# Changing a minibinder against the Aeromicrobium DUF937 domain-containing protein

The target is the DUF937 domain-containing protein from Aeromicrobium.

Target sequence: MALADDILADIDSNTLNDIAQQVGVEPDKLQGIIRDSLPALLGGMEKNVQSGEGAASLANALGQHADANPLGDMGSLINGVLGSGILEKVLGGAAPDVSEAIGNKAGASGVDVEKVLKIVAPIVMAYLAKRLTSGGKADPDVVQKEVQNASTEAKAQSPDLGSILGSILGSR

Starting binder: MTAEEEMKELTEKYSEKSSYIKPYYIMADFFYGKLKKGGNEEKAEKEMREFVEELKEFIKELLQ

Computed backbone of the complex, before any changes:
């Protein structure tokens, strides 16, 4: 099953329309922008869990929330207030360059792609929590590998961006 | 009260108001724990405080 389809299925149509209105884009184009944000966000998460500290911390965070039933109705998303600090940590300050690359691909001049990234970053975490806690306990090595697998899947779904995002994130 | 304790209390109190709050907390807790495990406890507290303030603003808008 395509990774992007799983994440987009967790966003109801009212929430998608609210996001589209806030960032100034048609809902169909927004879905493409969200798909293209995933290799960047998951690549940033992959980089963050390369260290033993990162892998252990993510496993601990997921384990503390293992009983959470993650995404419910998200239709009350509010004006991009959440996510600024998270986006900075995930992308290591590369958010403007990532936003530009995604906007250029989408032909979406004037769309606030950085705001899309801010909104989607916690949604990616909810997806990872759902994926990684469905069997219960999370082990740091399993978590690290699963984030790497998710990043690889996302890059495969947006091959035009993979090289550019690799350069921006400094993964070489 | 530490920023981490305050984040936990806000999440427990308000998570049923928006399904976005729990994912947000998981990410905040991840970055907080990463810094603490790396020996950067002062920075971890500062960054969690920033997450707490961002969540408080979100909650204020939820309750309007």
């Amino acid at each position: 099953m395509a990774l992007a389809d799983d994440i987009l299925a967790d966003i109801d149509s009212n929430t998608l329309n609210d996001i589209a209105q806030q960032v100034g884009v048609e809902p169909d184009k927004l879905q493409g922008i969200i798909r293209d944000s995933l290799p960047a966000l998951l690549g940033g998460m992959e980089k963050n869990v390369q260290s033993g500290e990162g892998a252990a911390s993510l496993a601990n965070a997921l384990g503390q929330h293992a009983d959470a039933n993650p995404l419910g109705d998200m239709g009350s998303l509010i004006n991009g207030v959440l996510g600024s600090g998270i986006l900075e940590k995930v992308l290591g300050g590369a958010a403007p360059d990532v936003s530009e690359a995604i906007g250029n691909k989408a032909g979406a001049s004037g769309v606030d792609v950085e705001k899309v990234l801010k909104i989607v970053a916690p949604i990616v975490m909810a997806y990872l929590a759902k994926r990684l806690t469905s069997g219960g306990k999370a082990d740091p090595d399993v978590v690290q590998k699963e984030v790497q697998n998710a990043s690889t899947e996302a890059k495969a779904q947006s091959p035009d961006l993979g090289s550019i995002l690799g350069s921006i994130l400094g993964s070489r | 009260m530490t920023a981490e304790e305050e984040m936990k209390e806000l999440t427990e109190k308000y998570s049923e108001k928006s399904s976005y709050i729990k994912p947000y907390y998981i990410m905040a807790d991840f970055f907080y724990g990463k810094l603490k495990k790396g020996g950067n406890e002062e920075k971890a507290e500062k960054e969690m405080r920033e997450f707490v303030e961002e969540l408080k603003e979100f909650i204020k808008e939820l309750l309007q």

All structures and outcomes here are computed rather than measured, with each effect drawn from a comparison of predicted interfaces.

## Y25→D

The starting binder is the first reference, the design a mutant must beat to replace it. Its Y25, in helix 2, rests against target H65. What happens when a small, acidic aspartate replaces the ring?

Result: The mutant ranks about level with the reference and is not kept. D25 still meets target H65, which suggests that this contact does not require a ring.

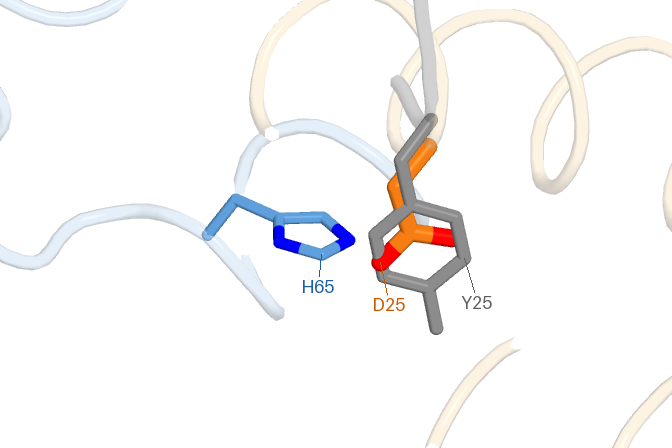
Y25→D beside target H65, with the old side chain gray, the new one orange and target residues blue. Here and below, any dashes link polar atoms that lie close in one sampled model; the description keeps to bonds found in a majority of the models.

## Y24→V and F31→Y

In helix 2, binder Y24 touches target L82 and I86, while binder F31 touches target K89 and V90. How does the design fare with valine at 24 and tyrosine at 31?

Result: Predicted binding is essentially unchanged, and the reference stays. V24 contacts target L82 and P122, and Y31 keeps target K89 but loses V90. Both changes seem tolerated, although their effects could offset each other.

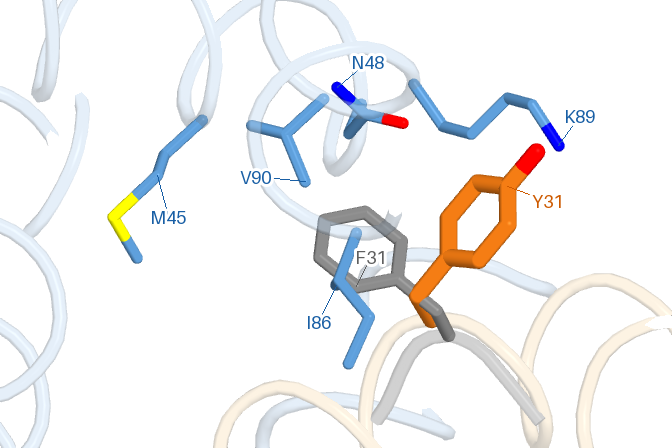
F31→Y with target M45, N48, I86, K89 and V90.

## Y24→R and K34→E

Binder Y24 lies against target L82 and I86. Farther along helix 2, K34 touches target G54 and hydrogen-bonds to target N48 and, through its backbone, S57. What follows from arginine at 24 and glutamate at 34?

Result: The pair is predicted to destabilize the complex severely and is dropped. The binder cannot be placed reliably. A charge beside hydrophobic residues or the loss of the lysine's bonds could be responsible.

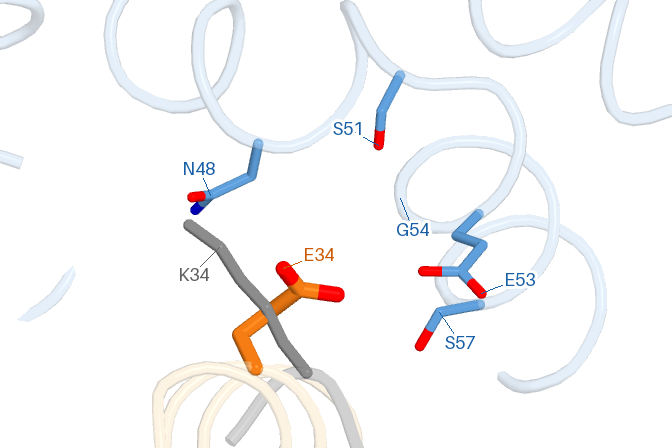
K34→E with target N48, S51, E53, G54 and S57.

## I26→V

Binder I26, in helix 2, contacts target A61, H65 and M125. Does it matter if valine, also branched but one carbon smaller, takes its place?

Result: The change is computed to be roughly neutral and is not adopted. V26 reaches the same target residues, so the extra carbon appears to add little.

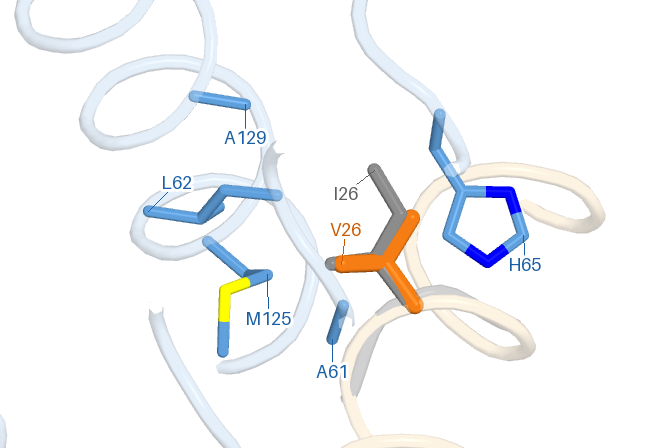
I26→V with target A61, L62, H65, M125 and A129.

## F30→L

Binder F30, in helix 2, nestles among target M45, N48, V49, G54, S57 and L58, with its backbone bonded to S57. How does leucine, another hydrophobic residue, compare?

Result: The mutant scores far below the reference and is discarded. No dependable binding arrangement emerges, but a plausible reason is that leucine cannot fill this pocket as the broad, flat ring does.

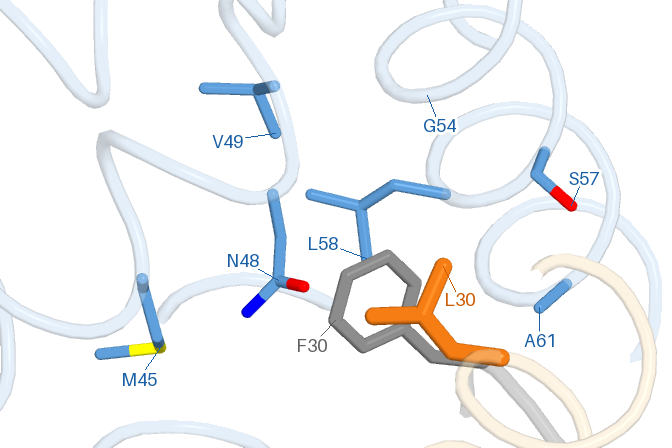
F30→L with target M45, N48, V49, G54, S57 and L58.

## Y20→H and K36→A

Binder Y20 contacts target M74, L77, L82, I119, P122 and I123, and hydrogen-bonds to the I119 backbone. Binder K36, also in helix 2, has no consistent target partner. What do histidine at 20 and alanine at 36 do together?

Result: They are predicted to boost binding, and the mutant becomes the reference. H20 touches target L77 and bonds to the backbone of target D73, while A36 stays out of the interface. Binder E50 gains a salt bridge to target K89, and binder F58 gains target S76 and L77. This rearrangement may explain the gain, but neither change can be credited alone.

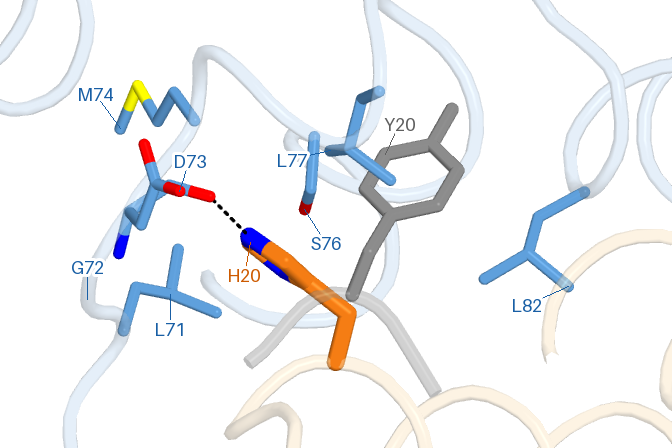
Y20→H with target G72, D73, M74, L77 and L82.

## K37→E

Binder K37, in helix 2, lies along target E53, A56 and S57. What is the effect of reversing its charge with glutamate?

Result: The reversal is computed to be highly unfavorable, so lysine stays. E37 retains only target E53, where repulsion between two acids probably replaces an attraction.

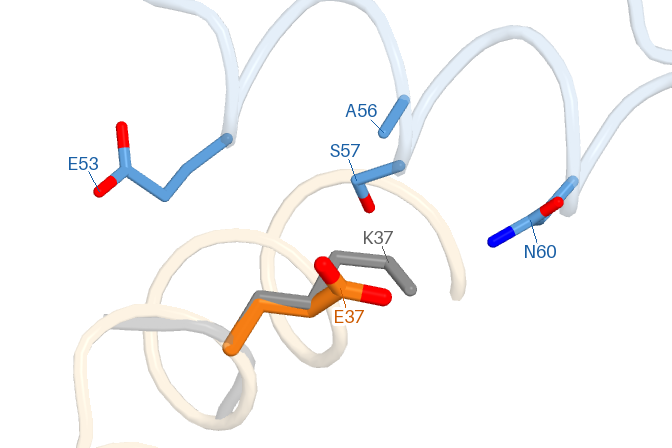
K37→E with target E53, A56, S57 and N60.

## K34→R

Binder K34 still bonds to target N48 and S57 and sits against G54. How does arginine, with the same charge on a larger head group, perform?

Result: It ranks much lower and is left behind. R34 keeps the hydrogen bonds but loses target G54, and binder E61 loses a bond to target N79. The bulkier group may fit poorly, though these modest differences hardly explain so large a drop.

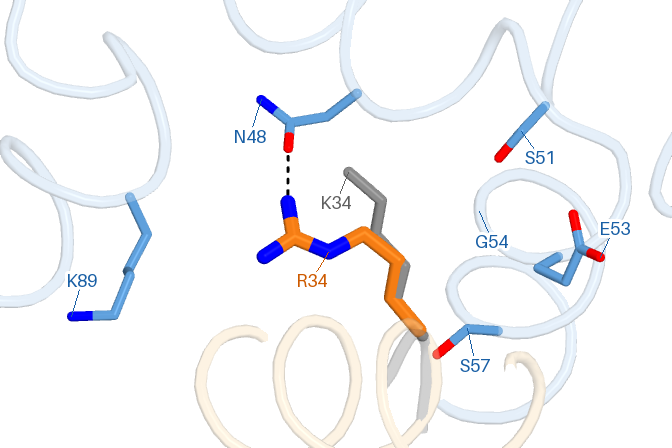
K34→R with target N48, E53, G54, S57 and K89.

## F31→W

The ring of binder F31 leans on target K89 and V90. What if it grows into the double ring of tryptophan?

Result: This is predicted to diminish binding, and F31 remains. W31 holds target K89 but not V90. Since the tolerated tyrosine also lost V90, tryptophan's bulk is a likelier cause than that loss alone.

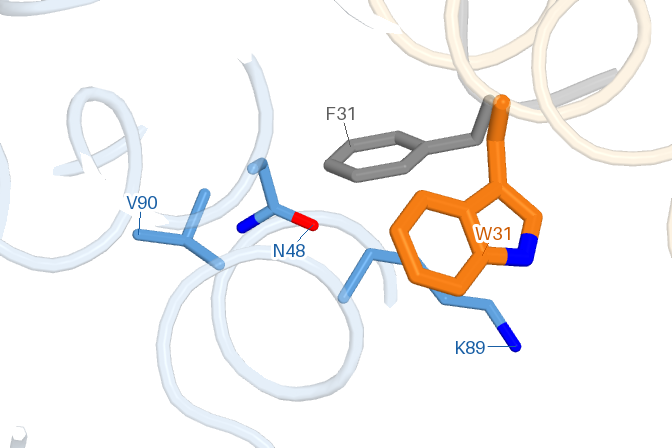
F31→W with target N48, K89 and V90.

## E47→W

Binder E47, in helix 3, touches target K89, whose salt bridge is now with binder E50. How does exchanging E47 for tryptophan play out?

Result: The exchange is predicted to stabilize the complex and joins the reference. W47 lies against target K89, binder F51 now does too, and binder F31 gains target N48. The rings probably cover the lysine's hydrocarbon stem while E50 pairs with its charge.

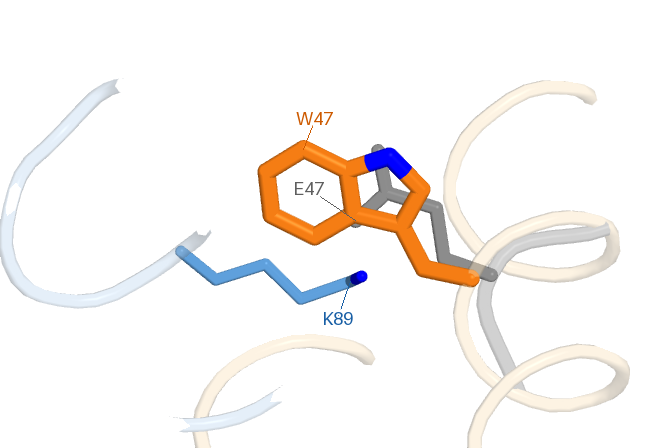
E47→W beside target K89.

## M27→I and G33→S

In helix 2, binder M27 reaches target M45, I86 and M125, while binder G33 just grazes target S57. What comes of isoleucine at 27 with serine at 33?

Result: The mutant ranks far lower, and neither change is kept. Its position on the target is uncertain. Branched isoleucine may fit worse than flexible methionine, or serine may crowd target S57; the two effects cannot be separated.

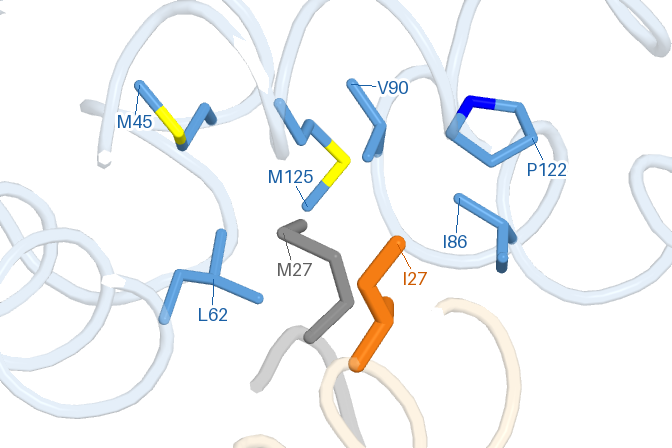
M27→I with target M45, L62, I86, V90, P122 and M125.

## L55→Y

Binder L55, in helix 3, makes only glancing contact with target L82. What does a larger tyrosine do here?

Result: It is predicted to diminish binding sharply, so leucine stays. Y55 finds no lasting target partner. Binder M27 loses target M45, and binder E50 and F51 lose target K89, suggesting that the ring disturbs how the binder's own helices fit together.

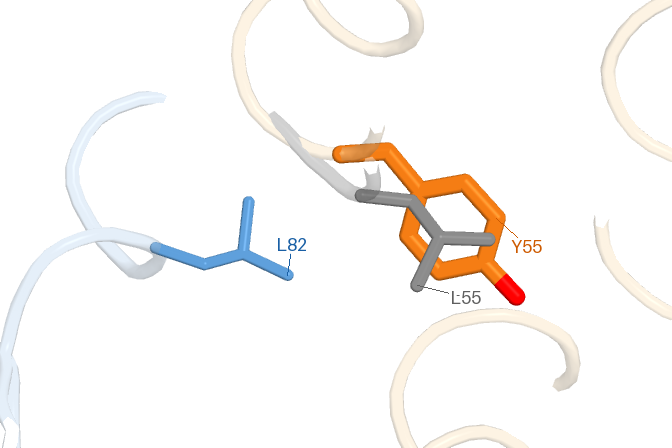
L55→Y beside target L82.

## H20→R

Binder H20 touches target G72 and L77 and bonds to the D73 backbone. Where does a long, positively charged arginine rank?

Result: The mutant scores below the reference and is set aside. R20 contacts target L77 and L82 and bonds to the L77 backbone. Its charge is probably a poor match for this largely hydrophobic patch.

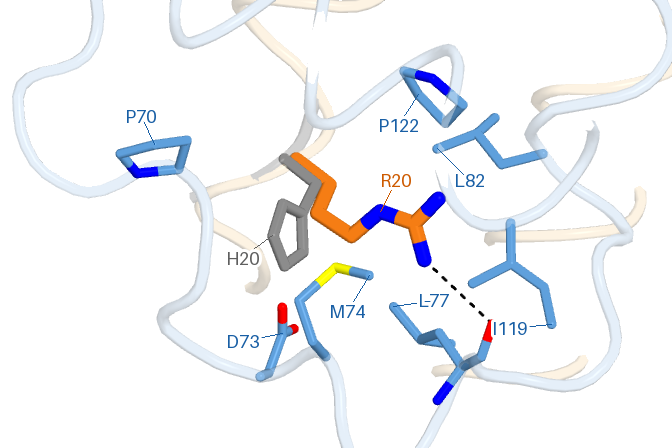
H20→R with target D73, M74, L77, L82, I119 and P122.

## F31→D

Binder F31 now contacts target N48, K89 and V90. What happens when aspartate puts a negative charge near that lysine in place of the ring?

Result: The change is computed to be strongly unfavorable and is not kept. The prediction settles on no trustworthy arrangement. Any attraction to target K89 presumably fails to repay the lost aromatic packing.

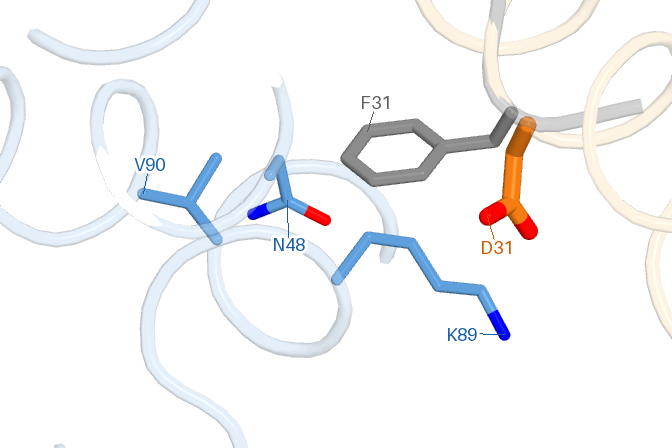
F31→D with target N48, K89 and V90.

## H20→F

Binder H20 sits by target G72 and L77, bonded to the backbone of D73. How does phenylalanine, a nonpolar ring unable to make that bond, compare?

Result: The mutant scores above the reference and replaces it. F20 settles among target M74, L77, I123 and A126. Binder S19 gains target L71 and binder I26 gains target L62, although binder M27 loses target I86. Covering this hydrophobic patch appears to be worth more than the hydrogen bond.

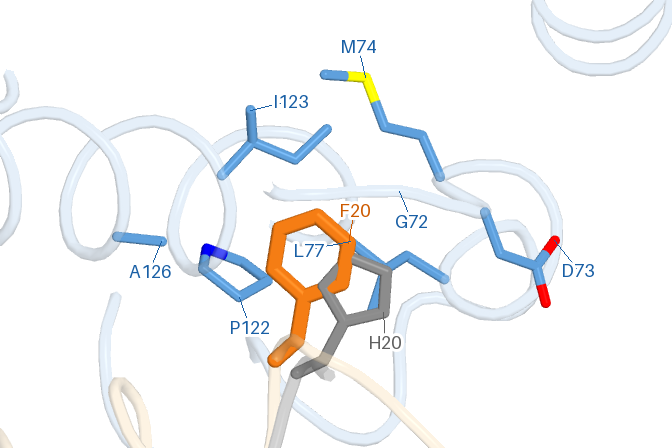
H20→F with target D73, M74, L77, I123 and A126.

## E54→A

Binder E54, in helix 3, touches target S84 and hydrogen-bonds to the backbone of target G85. What is the effect of trimming it to helix-friendly alanine?

Result: The trim is predicted to destabilize the complex greatly, and glutamate is retained. A54 merely brushes target V81 and L82. The lost backbone bond probably helps anchor helix 3.

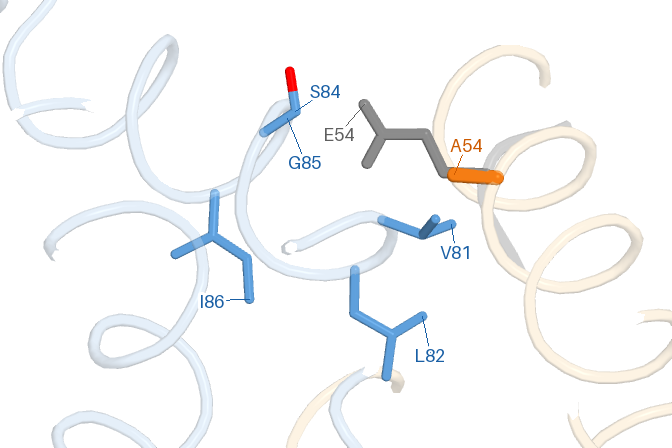
E54→A with target V81, L82, S84, G85 and I86.

## F31→L

Binder F31 still rests on target N48, K89 and V90. How does leucine, hydrophobic but not aromatic, fare there?

Result: The mutant ranks much lower and is not carried forward. L31 touches target I86 and V90 but leaves N48 and K89, and contacts shift around binder F20 and I26. Together with the other changes at 31, this suggests a preference for a single aromatic ring against target K89.

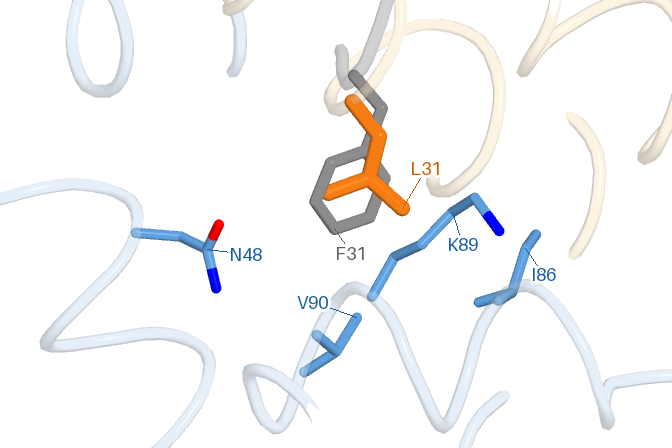
F31→L with target N48, I86, K89 and V90.

## K34→Q

Binder K34 bonds to target N48 and S57 and touches G54. What happens with glutamine, which can hydrogen-bond but has no charge?

Result: Glutamine is predicted to diminish binding drastically, and the reference stands. The mutant's contacts cannot be read with confidence. Because arginine also fares badly, the site seems to need lysine's slim shape as well as its charge.

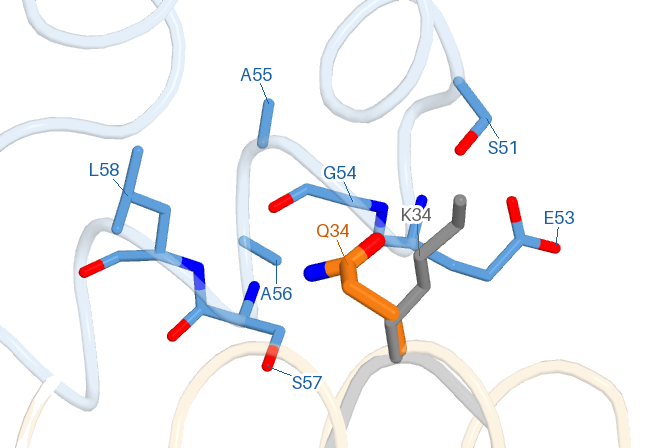
K34→Q laid onto the reference's pose, with target S51, E53, G54, A56 and S57.

## What this target wants from a binder

The best design overall carries Y20→F (by way of histidine), K36→A and E47→W. It ranks far higher than the starting binder, and its interface is predicted with confidence.

Final binder: MTAEEEMKELTEKYSEKSSFIKPYYIMADFFYGKLAKGGNEEKAEKWMREFVEELKEFIKELLQ

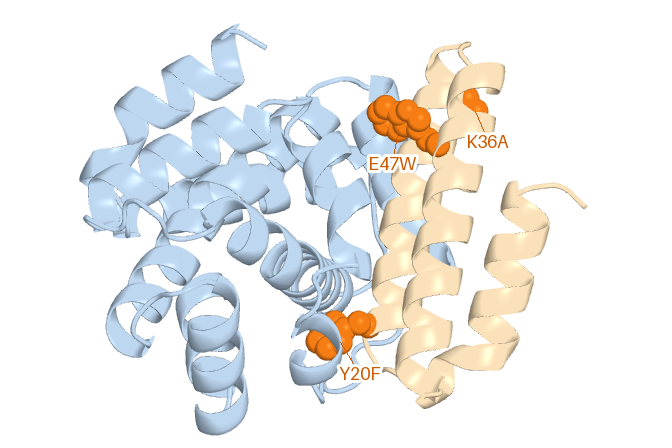
The whole final complex, with the target pale blue, the binder pale orange and the side chains that differ from the start as orange spheres.

Along binder helix 2, the predictions favor a hydrophobic face built on phenylalanines: F20 against target M74, L77, I123 and A126; F30 in the pocket around target M45, V49 and L58; and F31 against target N48, K89 and V90. Farther along, they favor lysines, with K34 bonding to target N48 and K37 beside target E53. Binder M27 and G33 are worth preserving, although they are tested only together.

On helix 3, the predictions favor tryptophan at 47 against target K89, with binder E50 supplying the salt bridge, and glutamate at 54 to bond to the backbone of target G85. Binder positions 25 and 26 accept the smaller aspartate and valine, and 24 accepts valine, at least alongside Y31.

The predictions argue against arginine at 20, leucine at 30 or 31, tryptophan or aspartate at 31, arginine or glutamine at 34, glutamate at 37, alanine at 54 and tyrosine at 55. At the positions that carry this interface, shape appears to matter alongside chemistry, so even a conservative change can be costly.